# A nanobody against a nucleotidyltransferase domain

The nanobody covers a mixed surface on a nucleotidyltransferase domain-containing protein from Alphaproteobacteria. It includes a pair of aromatic residues, a strand flanked by aspartates, and a helix with the loop leading into it.

Target sequence: MPEPDLSLVREFKRRAEAALPGRIAKVVLYGSRARNDARPDSDWDVAVFVHGKPAAHEQDALSDIGFDLLMEVGEHIHPIALDTARAEEDSWFMETVRRDGRAA

Starting nanobody: EVQLVESGGGVVQPGGSLRLSCVASRITYIIEIVAWYRQTPGNQRDWLATIIGPDETFYADSVKGRFTVSRDNAKNTVYLQMNSLRPEDTALYYCRDMNEGYWGQGTLVTVSS

Folding the sequences together gives this model.
């Protein structure tokens, strides 16, 4: 299978780290883009693991970065902020991220 | 293939309330993380609220205190309760399954006198 192109997600991560200094532990592409079964117009699903419980203003900041990139390159990015402590949860969502995810 | 289905939109006067619902098209599909968005013409979909698991919730500042997201696990349904509605809340409202990226088709909310 071809590897997904992570250049967009790495730019997202760079901006996220600048906007939320010291908060970002890991940025992971998941969903159809990570599985390489996306259509050309598919969204980019991005899990943003932060240190401790995410705050609403952090989710807002990540969503704003997604909007900026939409306006710049036409790609829809949907970030979700998650406590990094959740990465090992026995849950359907975390299993999907561990199975399919691609760290940026 | 799973689709999400929003319902509960309609026309309401300012100060009014509406309750939106989001349900998966397959009864066995578990909606674990759901985000609500809204969209006005010519704009991107704006994030409003997220529910993770049974009760962990987050809200955008524009709706905090007015909107409440909840779920009924027995019905595998997520709700958005919208109170104190304003004309600027007029939009097409979407739920999104954050696991698999499924969207609903949207339900229209119009707030006008």
């Amino acid at each position: 299978m071809p590897e997904p192109d992570l250049s967009l997600v790495r730019e997202f991560k760079r901006r996220a780290e600048a906007a939320l200094p010291g908060r970002i532990a890991k940025v992971v592409l998941y969903g159809s883009r990570a599985r390489n079964d996306a259509r050309p117009d598919s969204d980019w699903d991005v899990a943003v693991f932060v240190h401790g419980k995410p705050a609403a203003h952090e989710q807002d900041a990540l969503s704003d970065i997604g909007f900026d990139l939409l306006m710049e390159v036409g790609e829809h990015i949907h970030p979700i902020a998650l406590d990094t402590a959740r990465a090992e949860e026995d849950s359907w969502f975390m299993e999907t991220v561990r199975r399919d995810g691609r760290a940026a | 293939e799973v689709q999400l289905v929003e319902s509960g939109g309609g026309v309401v006067q300012p100060g009014g309330s509406l309750r939106l619902s989001c349900v998966a098209s397959r009864i066995t599909y578990i909606i674990e993380i759901v985000a609500w968005y809204r969209q006005t013409p010519g704009n991107q979909r704006d994030w409003l609220a997220t529910i993770i698991g049974p009760d962990e919730t987050f809200y955008a500042d524009s709706v905090k205190g007015r909107f409440t997201v909840s779920r009924d696990n027995a019905k595998n349904t997520v709700y958005l309760q919208m109170n104190s509605l304003r004309p600027e809340d007029t939009a097409l409202y979407y739920c999104r399954d954050m696991n698999e990226g499924y969207w609903g088709q949207g339900t229209l909310v119009t707030v006008s006198s």

Numbering runs sequentially along each chain, without an antibody scheme. All structures are models, and every statement about binding rests on a computed assessment of the interface, not on measurement. Each variant mutates the best nanobody so far, the incumbent, and is compared with it.

## The CDR loops

The first variant is Glu32→Arg/Glu100→Asp. In CDR1, Glu32 hydrogen-bonds to target Ser91 and the Phe93 backbone and lies near the like-charged Glu89; in CDR3, Glu100 forms a salt bridge with target Arg35. The pair is predicted to bind more weakly and has no reliable pose. Arginine may sacrifice the backbone hydrogen bond, since its side chain cannot accept one.

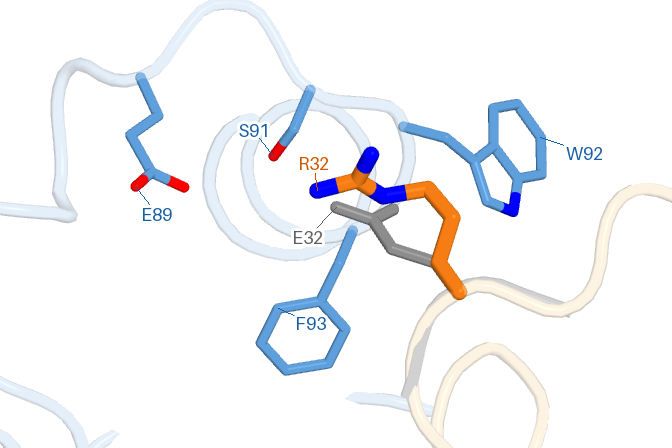
Glu32→Arg is overlaid on the earlier pose near target Glu89, Ser91 and Phe93, with the old side chain gray, the new one orange and target residues blue. These views use one predicted model apiece and draw its polar contacts as dashes; a bond that most other predictions lack is treated as absent in the text.

Met98→Gly/Asn99→Ile alters CDR3, where the Met98 backbone hydrogen-bonds to target Tyr30 and Asn99 rests on target Trp92 and Phe93. The variant ranks lower, and its placement is uncertain. Glycine could loosen the loop, though neither mutation is tested alone.

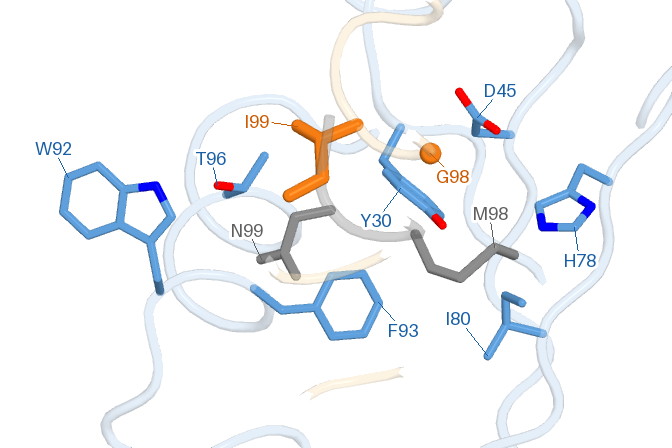
Met98→Gly/Asn99→Ile is shown with target Tyr30, Trp92 and Phe93.

In CDR2, Glu56→His/Tyr59→Phe replaces a salt-bridge partner of target Arg86 and a tyrosine that grazes target Ala56. It comes out behind in the prediction, again without a trustworthy pose. Losing the negative charge is a plausible cause.

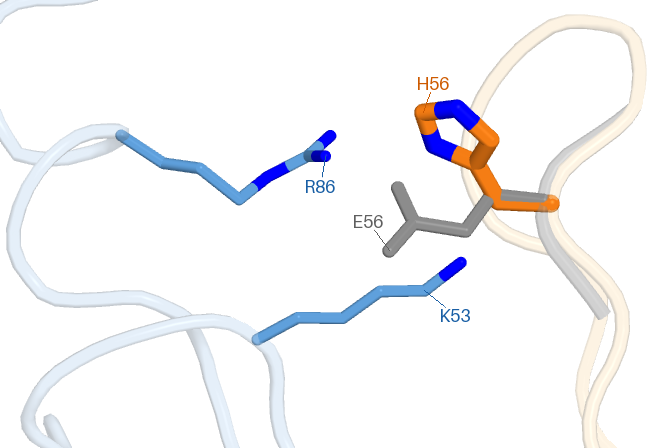
Glu56→His is overlaid on the earlier pose beside target Lys53 and Arg86.

Phe58→Leu changes a CDR2 ring that lies against target Lys53 and Pro54. The modelled interaction gets much stronger, and this variant becomes the incumbent. Leucine contacts target Ala55 and Ala56 instead, suggesting that a smaller aliphatic group fits better where the helix begins.

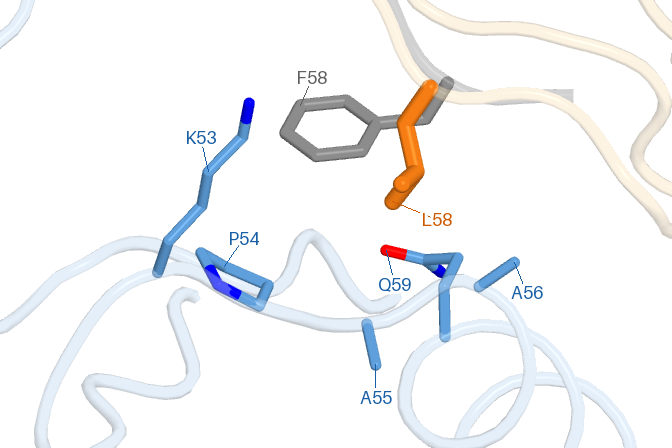
Phe58→Leu is shown with target Lys53, Pro54, Ala55 and Ala56.

## The aspartates, the helix and the aromatic pair

Arg96→Tyr/Gly101→Gln acts on CDR3. Arg96 forms salt bridges with target Asp43 and Asp45 and leans on His78, while Gly101 just brushes Asp45. The variant ranks lower. Tyrosine hydrogen-bonds to both aspartates and glutamine adds further hydrogen bonds, but binder Asn99 loses target Trp92. Two bulky residues here may shift the loop.

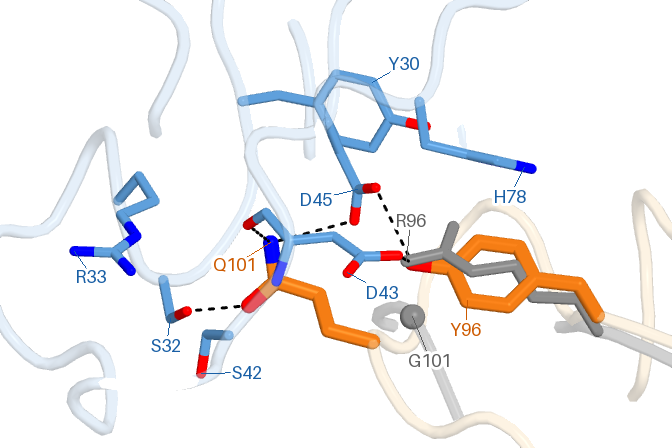
Arg96→Tyr/Gly101→Gln is shown with target Ser32, Asp43, Asp45 and His78.

Ile33→Leu/Leu58→Pro changes two nonpolar contacts: Ile33 with target Phe93, and Leu58 with the two target alanines. Predicted binding is far weaker, and no dependable pose emerges. Proline may distort the CDR2 strand, but either mutation could contribute.

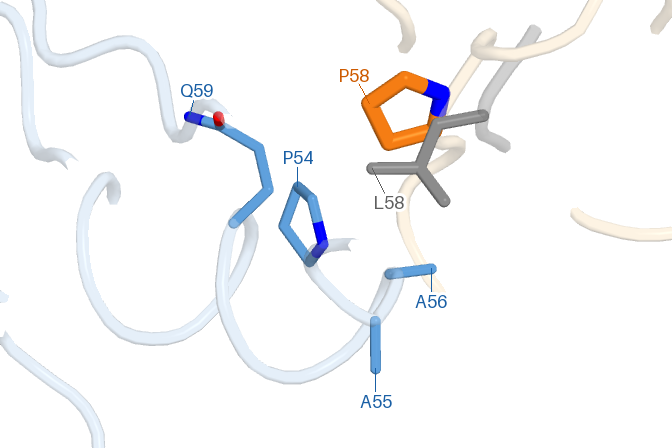
Leu58→Pro is shown with target Pro54, Ala55 and Ala56.

Glu32→Arg/Glu100→Leu revisits two glutamates. Glu32 still hydrogen-bonds to target Ser91 and Phe93, whereas Glu100 now only skims target Arg35 and Trp92. The combination is computed to be strongly unfavorable, with its pose unresolved. Both Arg32 variants fall behind, which casts suspicion on that mutation, although both also remove Glu100.

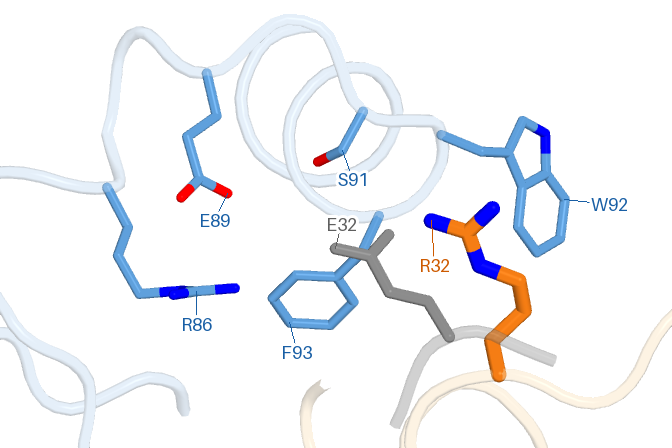
Glu32→Arg is overlaid on the earlier pose beside target Glu89, Ser91, Trp92 and Phe93.

Ile33→Lys/Arg96→Tyr replaces the isoleucine on target Phe93 and the arginine that bridges the target aspartates. It ranks far lower and cannot be placed with confidence. Burying lysine's charge against a nonpolar surface is probably costly, though Tyr96 may share the blame.

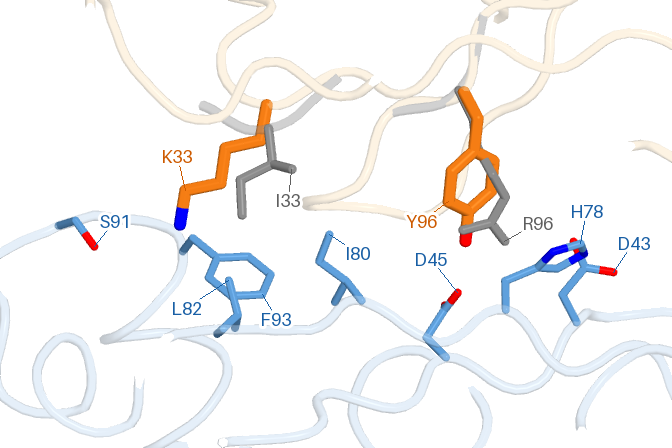
Ile33→Lys/Arg96→Tyr is overlaid on the earlier pose near target Asp43, Asp45, Ile80 and Phe93.

In Ile30→Tyr/Asn99→Val, the CDR1 isoleucine has no consistent target contact, and the asparagine sits on target Trp92 and Phe93. This variant is predicted to bind more tightly and takes over as incumbent. The new tyrosine also lacks a steady contact, while valine lies against Phe93. A nonpolar side chain plausibly suits that ring, but the two effects cannot be separated.

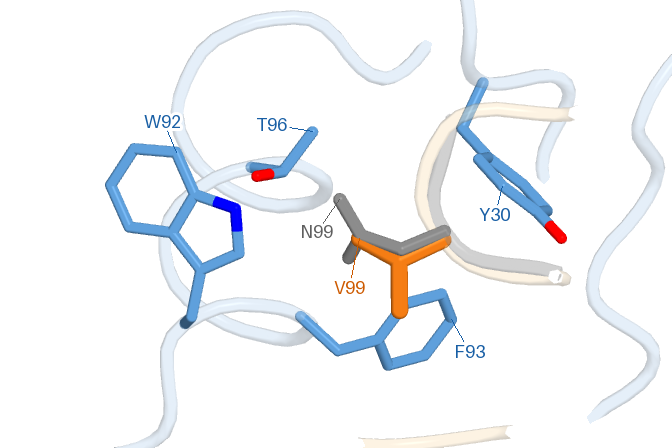
Asn99→Val is shown with target Trp92 and Phe93.

Arg96→Leu/Gly101→Ser again removes the salt bridges to target Asp43 and Asp45, together with the glycine beside Asp45. The pair comes out ahead in the prediction and is carried forward. Leucine keeps the contact with target His78, and serine touches Asp43 and hydrogen-bonds to Asp45. In the framework, binder Tyr37 gains a hydrogen bond to target Ser63. Salt bridges must repay the cost of shedding water, so a small hydroxyl with a nonpolar neighbor may be more economical.

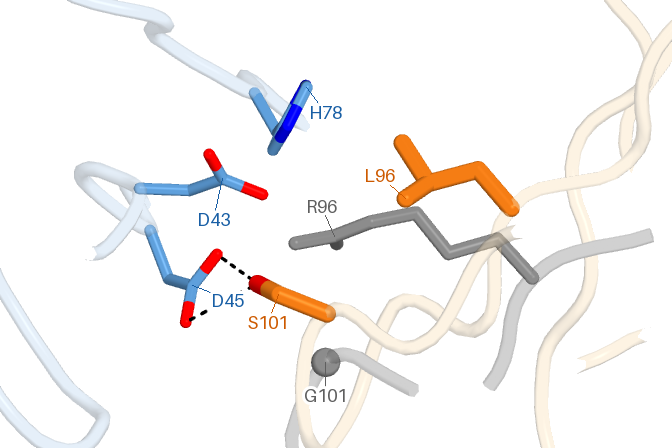
Arg96→Leu/Gly101→Ser is shown with target Asp43, Asp45 and His78.

## The start of the helix and the CDR3 contacts

Leu58→Lys puts a charge in place of the leucine on target Ala55 and Ala56. The modelled interaction gets much weaker. Lysine retains only Ala56, and the alanines offer its charge no partner, which probably explains the drop.

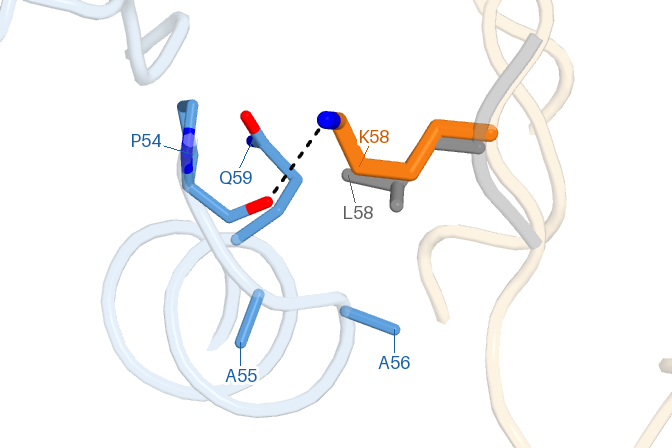
Leu58→Lys is shown with target Pro54, Ala55 and Ala56.

Leu58→Trp/Val99→Asn enlarges the same leucine and restores asparagine where valine now touches target Trp92 and Phe93. The variant ranks lower. Asparagine keeps both contacts, while tryptophan lies on target Pro54 and Ala55 and misses Ala56. Like phenylalanine, it may be too large to settle there, though the reversion could also matter.

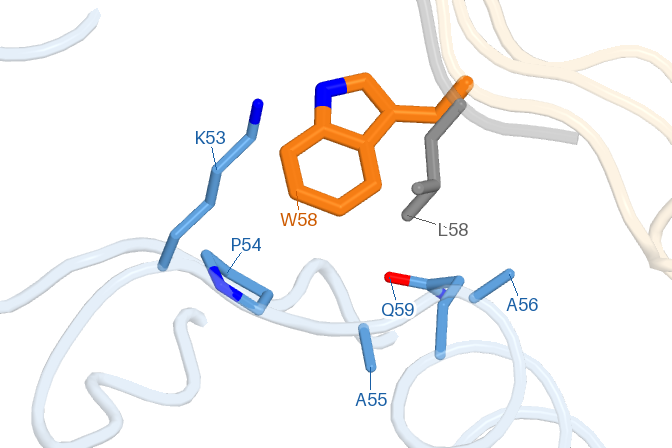
Leu58→Trp is shown with target Pro54, Ala55 and Ala56.

Tyr59→Arg/Ser101→Trp replaces a tyrosine in marginal contact with target Ala56 and the serine bonded to target Asp45. It falls far behind in the prediction and yields no credible pose. Tryptophan may overcrowd the space that serine fills, although the arginine's effect is unknown.

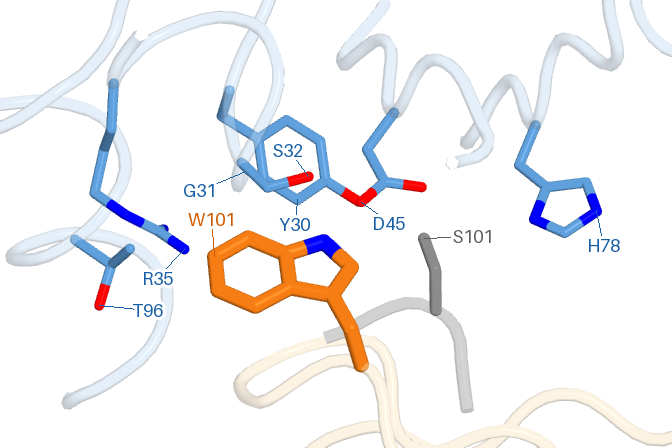
Ser101→Trp is shown with target Tyr30, Asp45 and His78.

## Around the target's aromatic side chains

Tyr29→His/Leu96→Pro changes a CDR1 residue on target Trp92 and the CDR3 residue on target His78. The pair is computed to be favorable and becomes the incumbent. Both contacts persist. Binder Tyr30 now reaches Trp92, binder Glu32 hydrogen-bonds to the Trp92 backbone, and binder Tyr37 trades target Ser63 for Phe67. CDR1 may seat better, or proline may stiffen CDR3; the contacts do not settle which.

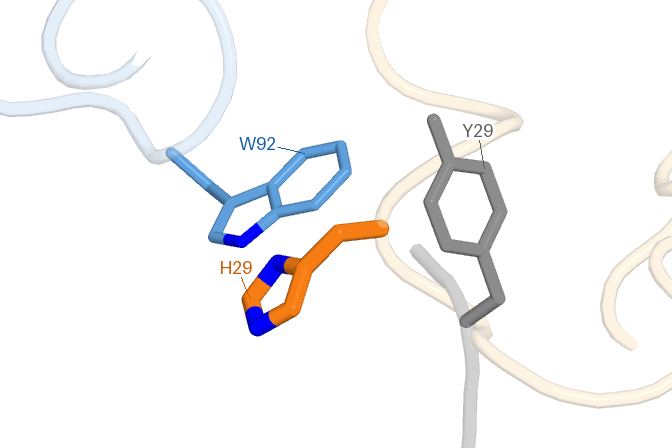
Tyr29→His is shown beside target Trp92, with the old binder overlaid on the new pose.

Ile33→Leu/Leu58→Ile swaps isomers. In the incumbent, Ile33 touches target Ile80 and Phe93, and Leu58 covers target Pro54, Ala55 and Ala56. Predicted binding is weaker. Leu33 keeps only Phe93, and Ile58 moves to target Gln59. Hydrophobicity hardly changes, so side-chain shape probably matters at one or both sites.

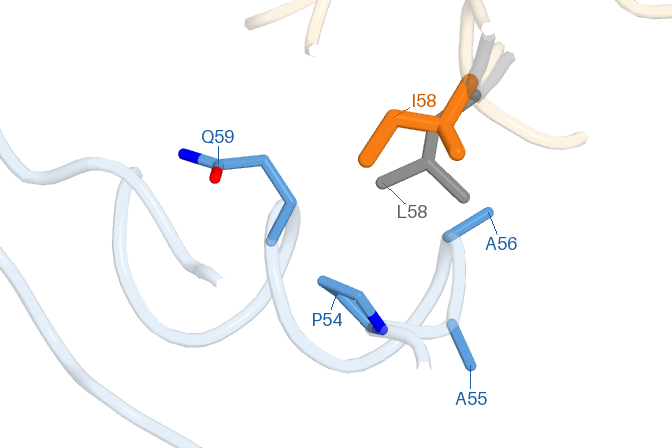
Leu58→Ile is shown with target Pro54, Ala55, Ala56 and Gln59.

Val99→Ile/Tyr102→Phe extends the valine on target Trp92 and Phe93 and trims a tyrosine with no stable target contact. The prediction is essentially unchanged, so the incumbent stays. Isoleucine additionally reaches target Thr96, and phenylalanine grazes target Arg39. Ile99 appears tolerable, which hints that Gly98 was the problem in their earlier pairing.

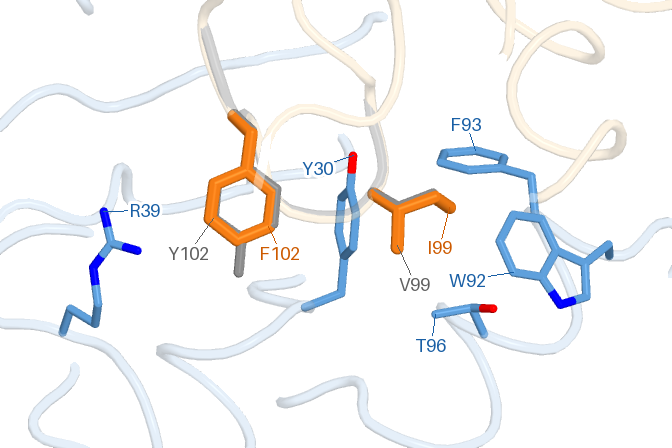
Val99→Ile/Tyr102→Phe is shown with target Arg39, Trp92, Phe93 and Thr96.

## What the target favors

The best design carries Tyr29→His/Ile30→Tyr/Phe58→Leu/Arg96→Pro/Asn99→Val/Gly101→Ser. It is predicted to bind far more tightly than the start, with a confidently modelled interface.

Final nanobody: EVQLVESGGGVVQPGGSLRLSCVASRITHYIEIVAWYRQTPGNQRDWLATIIGPDETLYADSVKGRFTVSRDNAKNTVYLQMNSLRPEDTALYYCPDMVESYWGQGTLVTVSS

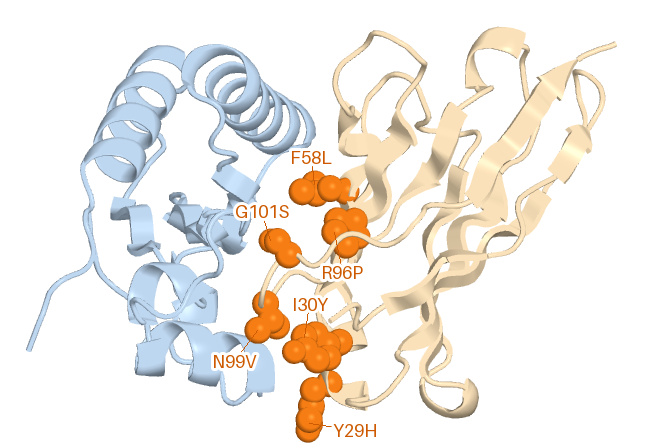
The final complex shows the target in pale blue and the binder in pale orange, with side chains that differ from the start as orange spheres.

The predictions most clearly favor leucine at binder position 58, against target Pro54, Ala55 and Ala56. Single mutations place it well above phenylalanine and lysine. Evidence elsewhere comes from paired mutations and is less certain.

Around target Trp92 and Phe93, the models favor binder His29, Tyr30 and Ile33, valine or isoleucine at 99, and Glu32 to accept backbone hydrogen bonds. Near target His78 and the aspartates, they favor a compact nonpolar residue at 96 and serine at 101. The best design also retains binder Met98, the salt bridges from binder Glu56 and Glu100 to target Arg86 and Arg35, and framework contacts along the helix through binder Tyr37, Gln44, Arg45 and Trp47.

The predictions argue against lysine on the nonpolar contacts at 33 and 58, arginine at 32, glycine at 98, and bulky residues at 58, 96 or 101. On this surface, they appear to reward close fit more than added polar contacts.